# Mutating a nanobody against a Vogesella DUF1850 protein

The target is a DUF1850 domain-containing protein from Vogesella.

Target sequence: MALCLSAGGASIKLAVSAFSLVWLHSIEKIDWQEDWQVGSDTLTLATAWVKGSGAGMEIPDGAVHEGGRWRYHPRLQVAQLSLVRSAYSPDYRLCLPGQPCRPLADWLPAAATPTEIRACREEDAAR

Starting nanobody, numbered sequentially along the chain: DVQLVESGGGLVQPGGSLRLSCAASGFLLRKYIVGWFRQAPGKEREFIGAINEIINIKWYAYSEKGRFTISRDNSKNTLYLQMNSLRPEDTAVYYCAAQRTLILVIEEFKYWGQGTLVTVSS

Backbone model:
Amino acid sequence: MALCLSAGGASIKLAVSAFSLVWLHSIEKIDWQEDWQVGSDTLTLATAWVKGSGAGMEIPDGAVHEGGRWRYHPRLQVAQLSLVRSAYSPDYRLCLPGQPCRPLADWLPAAATPTEIRACREEDAAR
Amino acid sequence: DVQLVESGGGLVQPGGSLRLSCAASGFLLRKYIVGWFRQAPGKEREFIGAINEIINIKWYAYSEKGRFTISRDNSKNTLYLQMNSLRPEDTAVYYCAAQRTLILVIEEFKYWGQGTLVTVSS
């Protein structure tokens, strides 16, 4: 299956079954990471990582401290993410399998907000 | 004292629209992940979507963009669910909920409203 990114009428299709999102926590100035799996119609959040626990944040039950970060397994399944982006703050970074993480702006300009992320088919199939 | 109160439910015809509100007191919505769930008669509670305002991300359980949209008004400390193109199968009690963690974990929604009934029928 494929990953679709879209904003303002522009759309990009990536032939991947997994991705990670990384962004800077605006208040704590720490990186957040979410590891997602791409299904046929859904996205599954498999693992989440938060650096810098205890700065006013609660740690979910079952979280494990590893390498200076807290690791969670949310097991969340969604159809779509919507990212609100700004030219005045650090962009989200997208990490594809086997590639270094890159700013989301490498695919869609940061002014293209909100950016929608969803699972899609490599080809649209008529029903 | 953390409290969430839903409103805006009612009877609506198929194809119609409805906006639900969730007013929060005792805490600031922007410091929590807040979201909407629903429970149809005889069914399990179903996640609809959520928003984390600190990192500006929304999650939606539905594949059809544009039917349901989550938004908030921080000046009123209120979360909204805009529902368009309603269908009879959308009939349910709708709940808003909040969690203190900054990573969305369904089991961590520990603050719940009382619910508001939405009925979609001719």
């Amino acid at each position: 299956m494929a990953l679709c990114l879209s904003a303002g009428g522009a759309s990009i299709k990536l032939a991947v079954s997994a991705f990670s999102l990384v962004w800077l926590h605006s208040i704590e100035k720490i990186d957040w990471q979410e590891d997602w799996q791409v299904g046929s119609d859904t996205l599954t959040l498999a693992t989440a990582w938060v650096k810098g626990s205890g700065a006013g944040m609660e740690i979910p039950d079952g979280a494990v401290h590893e390498g200076g970060r807290w690791r969670y397994h949310p097991r969340l399944q969604v159809a779509q993410l919507s990212l609100v982006r700004s030219a005045y703050s650090p962009d989200y970074r997208l990490c594809l399998p086997g590639q270094p993480c890159r700013p989301l702006a490498d695919w869609l300009p940061a002014a293209a907000t909100p950016t929608e992320i969803r699972a899609c088919r490599e080809e649209d199939a008529a029903r | 004292d953390v409290q969430l109160v839903e409103s805006g439910g009612g009877l609506v015809q198929p194809g119609g629209s409805l906006r639900l509100s969730c007013a929060a007191s005792g805490f600031l919505l922007r410091k929590y992940i807040v979201g909407w769930f629903r429970q149809a008669p005889g069914k399990e509670r179903e996640f609809i979507g959520a928003i984390n305002e600190i990192i500006n991300i929304k999650w939606y359980a539905y594949s059809e963009k544009g039917r349901f949209t989550i938004s908030r008004d921080n000046s009123k400390n209120t979360l909204y669910l805009q529902m368009n193109s309603l269908r009879p199968e959308d009939t349910a009690v709708y709940y808003c909920a909040a969690q203190r963690t900054l990573i969305l974990v369904i089991e961590e929604f520990k603050y719940w409203g009382q619910g508001t009934l939405v009925t979609v029928s001719s």

Every structure and every effect on binding described here is a computational prediction, not a measurement.

## N56W

Is binding lost with N56W?

Prediction: Yes, computed binding declines relative to the starting design.

In the binder's CDR2, N56 lies against target V84, pairs with it through backbone hydrogen bonding, and makes a backbone hydrogen bond to target Y92. With tryptophan, the binder cannot be placed reliably, perhaps because the large ring crowds this close approach. The starting design remains the reference, the best design so far and the basis of the next variant.

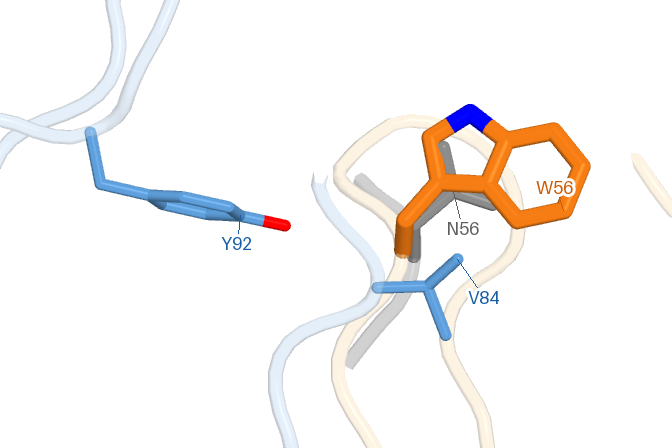
N56W beside target V84 and Y92, with the old side chain in gray, the new one in orange and target residues in blue. The close-ups each come from a single predicted structure, whose polar contacts are dashed; the discussion ignores those that don't recur across predictions.

## N52L

Does N52L strengthen or weaken the complex with the target?

Prediction: It strengthens the modelled complex.

Neither asparagine nor leucine at this CDR2 position keeps steady contact with the target. Elsewhere, binder I103 leaves target W32 and binder V105 leaves target P74, so the contacts do not explain the gain. N52L is carried into the reference.

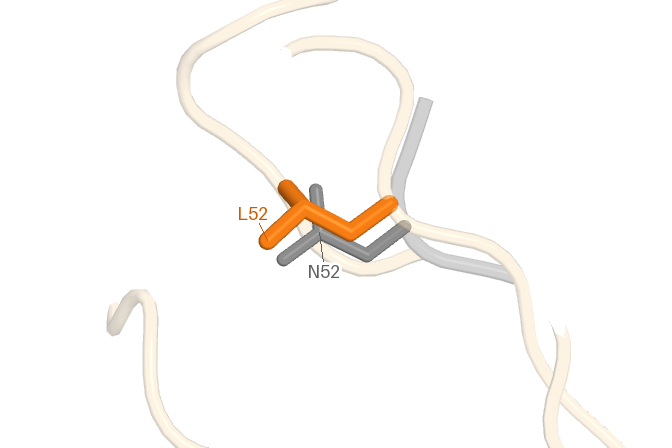
N52L, with no target residue near enough to be drawn.

## L102P

Is binding to the target lower or higher after L102P?

Prediction: Binding is expected to be lower.

In CDR3, L102 rests against target I30, W32 and M57. Proline trades I30 for target V50 and Y72, and binder I54 picks up target I27. However, binder R100 loses its hydrogen bond to the backbone of target G56, and binder I103 and V105 leave target P60. Proline restricts the backbone, which may pull its neighbours out of position. The reference keeps leucine.

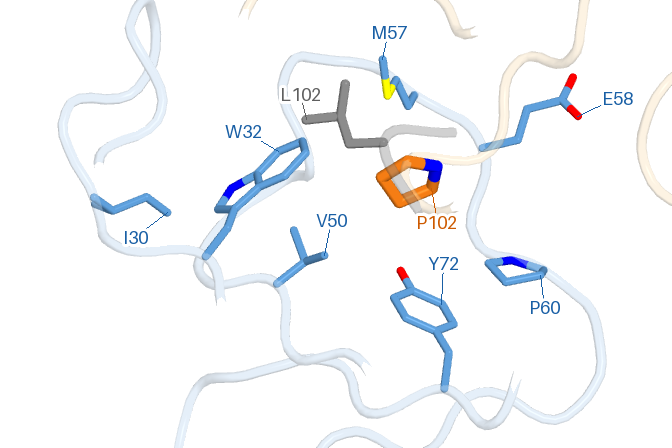
L102P among target I30, W32, V50, M57, E58, P60 and Y72.

## L104V

Does L104V improve binding to the target?

Prediction: No, it makes predicted binding much worse.

L104 in CDR3 makes a hydrophobic contact with target L76, whereas the valine variant has no dependable bound arrangement. Valine is also nonpolar, but it is shorter and branches nearer the backbone, so it may fail to reach. The reference is unchanged.

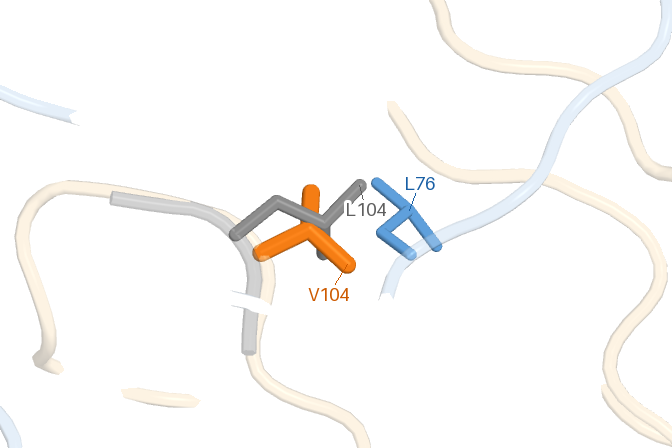
L104V next to target L76.

## I55Y

Would you keep the I55Y variant or drop it?

Prediction: Drop it; modelled binding suffers badly.

I55 in CDR2 nestles against target W23 and W32 and makes a backbone hydrogen bond to target Y92. Tyrosine retains W23 and the bond but loses W32, while binder I103 comes away from target P60. A compact aliphatic side chain seems to fit these tryptophans better than a long, flat one.

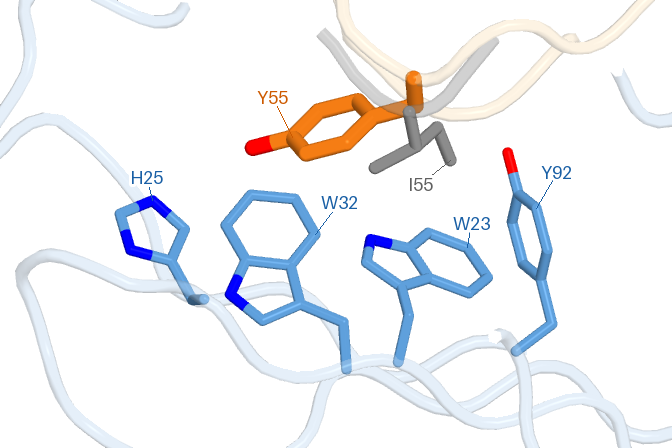
I55Y with target W23, H25, W32 and Y92.

## I57R

Is the I57R variant predicted to strengthen or weaken binding to the target?

Prediction: It is predicted to weaken binding severely.

I57 in CDR2 sits against target L83. Arginine leaves the binder's position uncertain, plausibly because it brings a long, charged side chain onto a nonpolar surface, where shedding water is costly. Isoleucine stays in the reference.

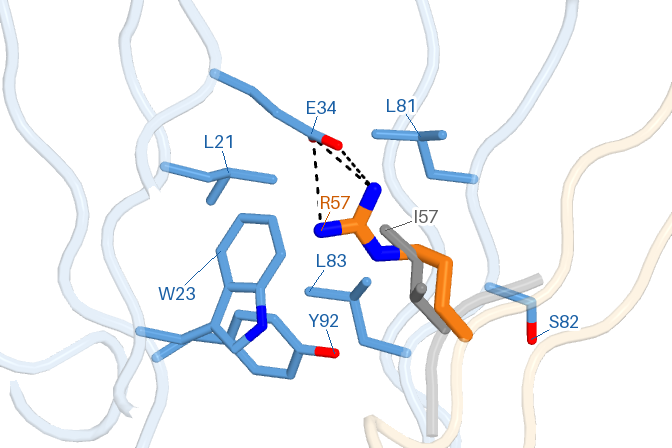
I57R among target L21, W23, E34, L81, S82, L83 and Y92.

## T101M

Is binding lost with T101M?

Prediction: Yes, binding is expected to decline.

T101 in CDR3 touches E58 and P60 in a target loop. Methionine keeps these and adds target I59, but binder I103 loses target P60. The longer side chain may gain its contact at a neighbour's expense, and the mutation is left behind.

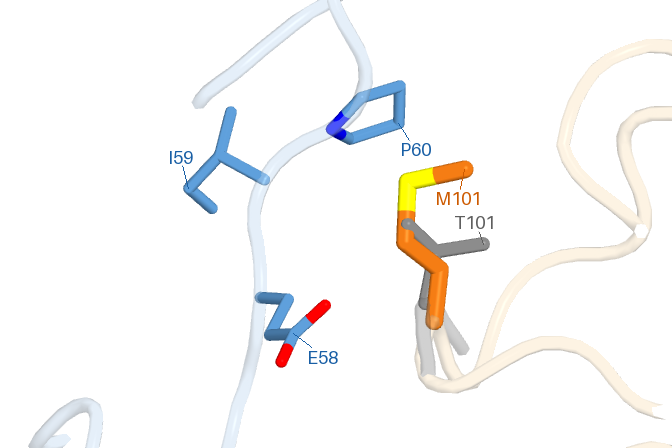
T101M along target E58, I59 and P60.

## R100L

Does R100L strengthen or weaken the complex with the target?

Prediction: It greatly weakens the computed complex.

R100 in CDR3 lies against target E58, forms a salt bridge with it, and donates a hydrogen bond to the backbone of target G56. The leucine variant yields no trustworthy placement. Its side chain offers neither charge nor a hydrogen bond donor, a likely handicap beside this acidic loop. The reference retains arginine.

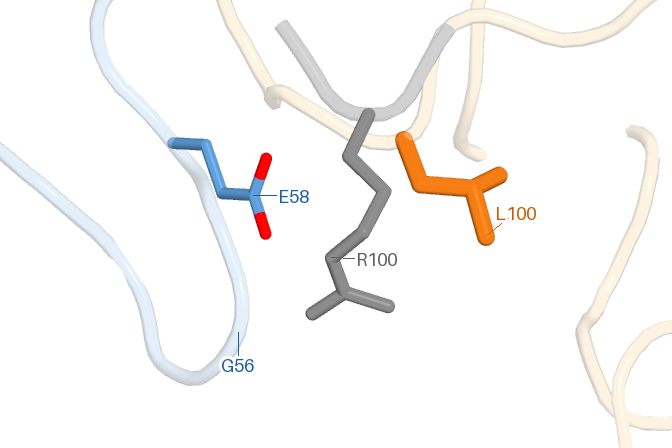
R100L near target G56 and E58, with the variant laid onto the reference's pose.

## I103L

Is binding to the target lower or higher after I103L?

Prediction: Modelled binding is far lower.

I103 in CDR3 fits against target A48, V50 and P60. Leucine has the same size and similar hydrophobicity, yet no convincing complex emerges with it. This suggests that side-chain shape matters here, for packing or for the conformation of the loop. The variant is set aside.

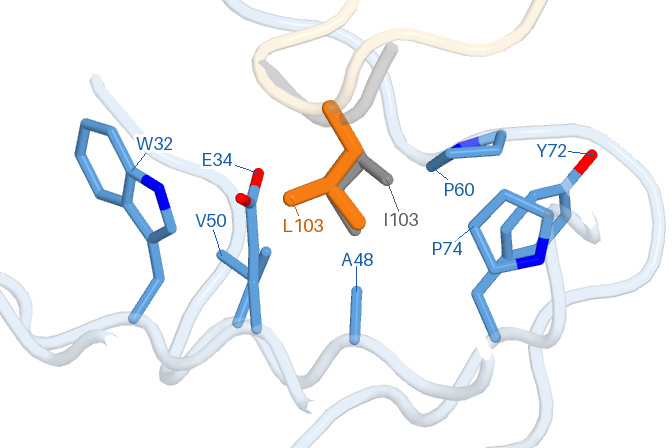
I103L among target W32, E34, A48, V50, P60, Y72 and P74.

## I55P

Does I55P improve binding to the target?

Prediction: No, it makes computed binding worse.

At this CDR2 position, proline keeps the contact with target W23 and the backbone hydrogen bond to target Y92, and now also leans on Y92. Like tyrosine, it gives up target W32, which hints that reaching this tryptophan is part of isoleucine's value. The reference keeps I55.

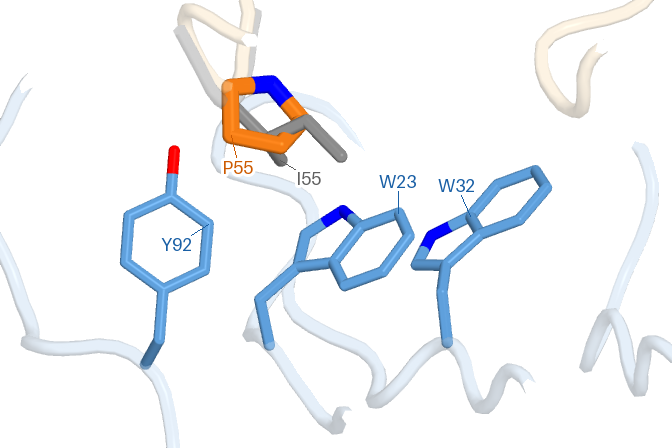
I55P beside target W23, W32 and Y92.

## L102M

Would you keep the L102M variant or drop it?

Prediction: Keep it; predicted binding improves greatly.

Leucine at this CDR3 position touches target I30, W32 and M57. Methionine holds on to I30 and M57, extends to target V50 and S53, and engages W32 through a backbone hydrogen bond. Its flexible, unbranched side chain may let the loop settle more closely.

CDR2 responds too. Binder I54 gains target I30, binder I57 gains target W32, and binder W59 exchanges its contact with target V78 for a hydrogen bond to target E34. The reference now carries N52L and L102M.

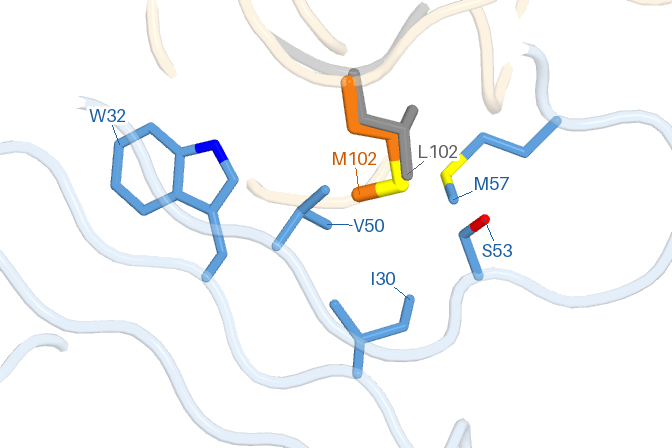
L102M with target I30, W32, V50, S53 and M57.

## I55P alongside L102M

With M102 in the binder, is I55P predicted to strengthen or weaken binding?

Prediction: It is predicted to weaken binding sharply.

Proline again trades packing against target W32 for Y92. Binder W59 gains target V78 and binder I103 gains target W32, but binder I54, I57 and K58 lose their packing against target I30, W32 and S82, respectively. This wider disturbance of CDR2 may explain why the same mutation costs more here. It is not carried forward.

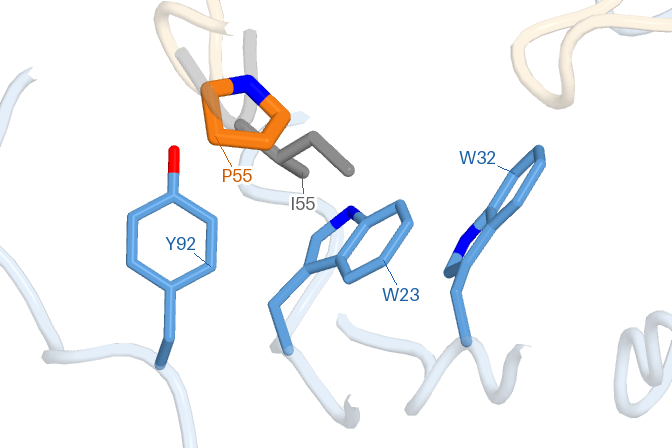
I55P in the M102 binder, with target W23, W32 and Y92.

## K58T

Is binding lost with K58T?

Prediction: No, a gain in binding is expected.

K58 in CDR2 touches target S82 and pairs with it backbone to backbone. Threonine keeps only the backbone pairing, so no added contact accounts for the gain. One possibility is that threonine, which favors extended backbones, steadies the binder alongside this target strand. K58T joins N52L and L102M in the reference.

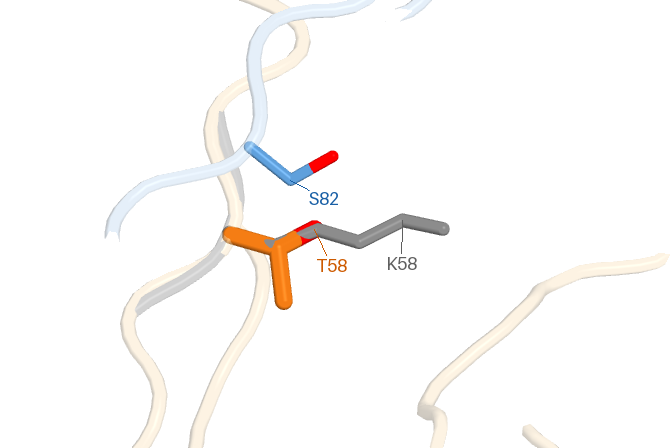
K58T next to target S82.

## I103W

Does I103W strengthen or weaken the complex with the target?

Prediction: It weakens the modelled complex.

In the reference's CDR3, I103 meets target A48, V50, P60 and Y72. Tryptophan adds target W32, W49 and W70, while binder L52 reaches target W32 and M57, and binder W59 regains target V78.

Against that, binder F47 leaves target L76, binder I57 leaves target W32, and binder W59 loses its hydrogen bond to target E34. The bulky ring may shift the whole interface into a poorer fit. The reference keeps isoleucine.

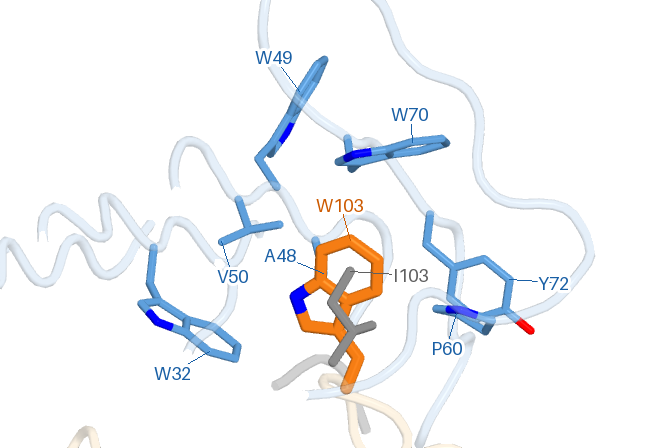
I103W among target W32, A48, W49, V50, P60, W70 and Y72.

## R30S

Is binding to the target lower or higher after R30S?

Prediction: Neither; computed binding is essentially the same.

R30 in CDR1 forms a salt bridge with target E28, while serine has no lasting contact. The bridge apparently contributes little, as can happen when water competes for the charges. The reference stays as it is.

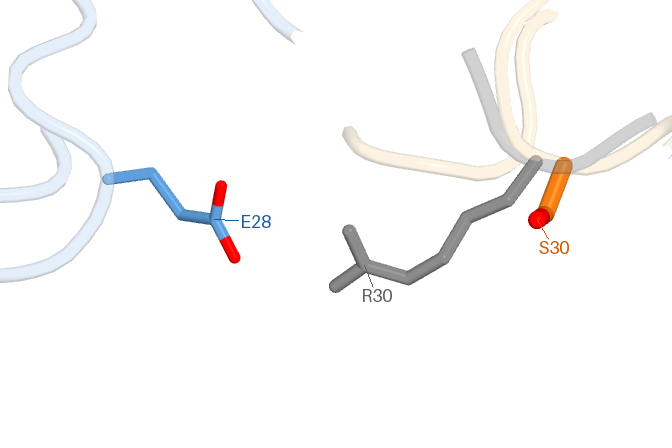
R30S near target E28.

## R100K

Does R100K improve binding to the target?

Prediction: No, its predicted effect is roughly neutral.

In the current reference, R100 of CDR3 rests on target G56 and E58 and hydrogen bonds to their backbones, without the earlier salt bridge. Lysine reproduces these contacts. Taken with R100L, this suggests that the site prefers a long, positively charged side chain and accepts either one. Arginine remains in the reference.

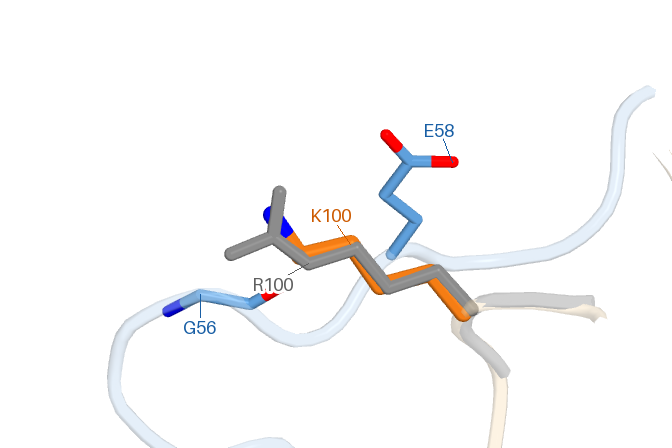
R100K beside target G56 and E58.

## I54M

Would you keep the I54M variant or drop it?

Prediction: Either way; expected binding hardly shifts.

I54 in CDR2 touches target E28, whereas methionine meets target M57. Binder Y62 gains packing and a hydrogen bond with target D41, while binder N56 loses its backbone hydrogen bond to target Y92. These changes may offset one another, and the reference retains isoleucine.

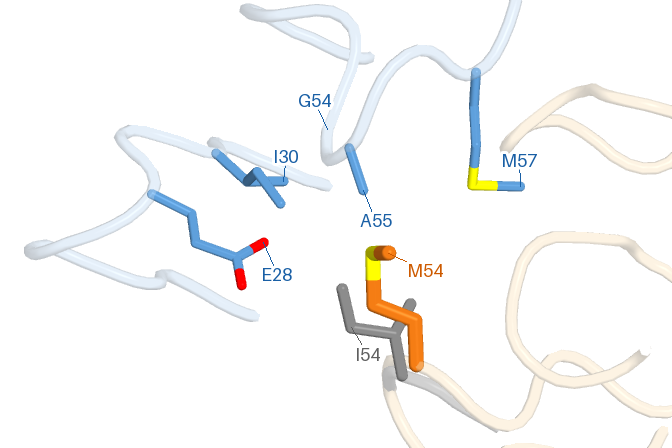
I54M with target E28, I30, G54, A55 and M57.

## What this target wants from a binder

The best design overall carries N52L, K58T and L102M. It is predicted to bind far better than the starting nanobody, and its interface is modelled with confidence.

Final sequence: DVQLVESGGGLVQPGGSLRLSCAASGFLLRKYIVGWFRQAPGKEREFIGAILEIINITWYAYSEKGRFTISRDNSKNTLYLQMNSLRPEDTAVYYCAAQRTMILVIEEFKYWGQGTLVTVSS

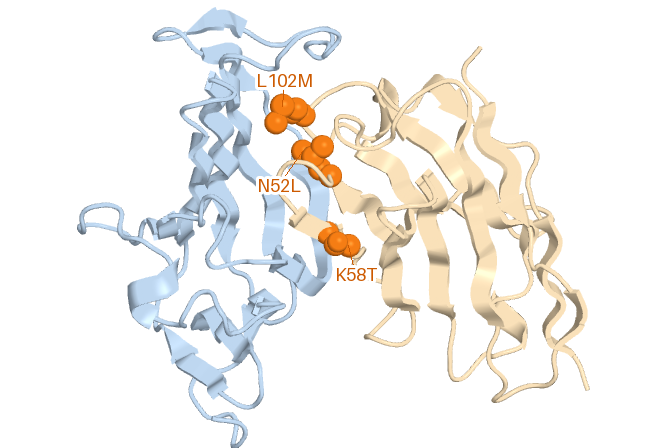
The whole final complex, with the target in pale blue, the binder in pale orange and the side chains changed by N52L, K58T and L102M as orange spheres.

The predictions favor a binder whose CDR2 and adjoining framework run along a target strand, with binder N56, T58 and Y60 pairing with the backbone of target V84, S82, Q80 and A79. Threonine is preferred to lysine at binder position 58, and leucine to asparagine at 52, although neither adds a contact. Isoleucines at 55 and 57 suit the nonpolar surface of target W23, W32 and L83, while binder W59 covers target E34, W36 and L81.

In CDR3, the predictions favor arginine or lysine at 100 beside target G56 and E58, a small threonine at 101, and a flexible methionine at 102 reaching target W32, V50 and M57. They also favor isoleucine at 103 against target A48, V50 and P60, and leucine at 104 against target L76. Binder positions 30 and 54 appear more tolerant, each on the evidence of a single mutation.

The binder changes they disfavor are proline at 55 or 102, large aromatic rings at 55, 56 or 103, methionine at 101, arginine at 57 and an uncharged leucine at 100. Even I103L and L104V carry large predicted penalties, so hydrophobic side chains appear to need a matching shape as well as matching chemistry.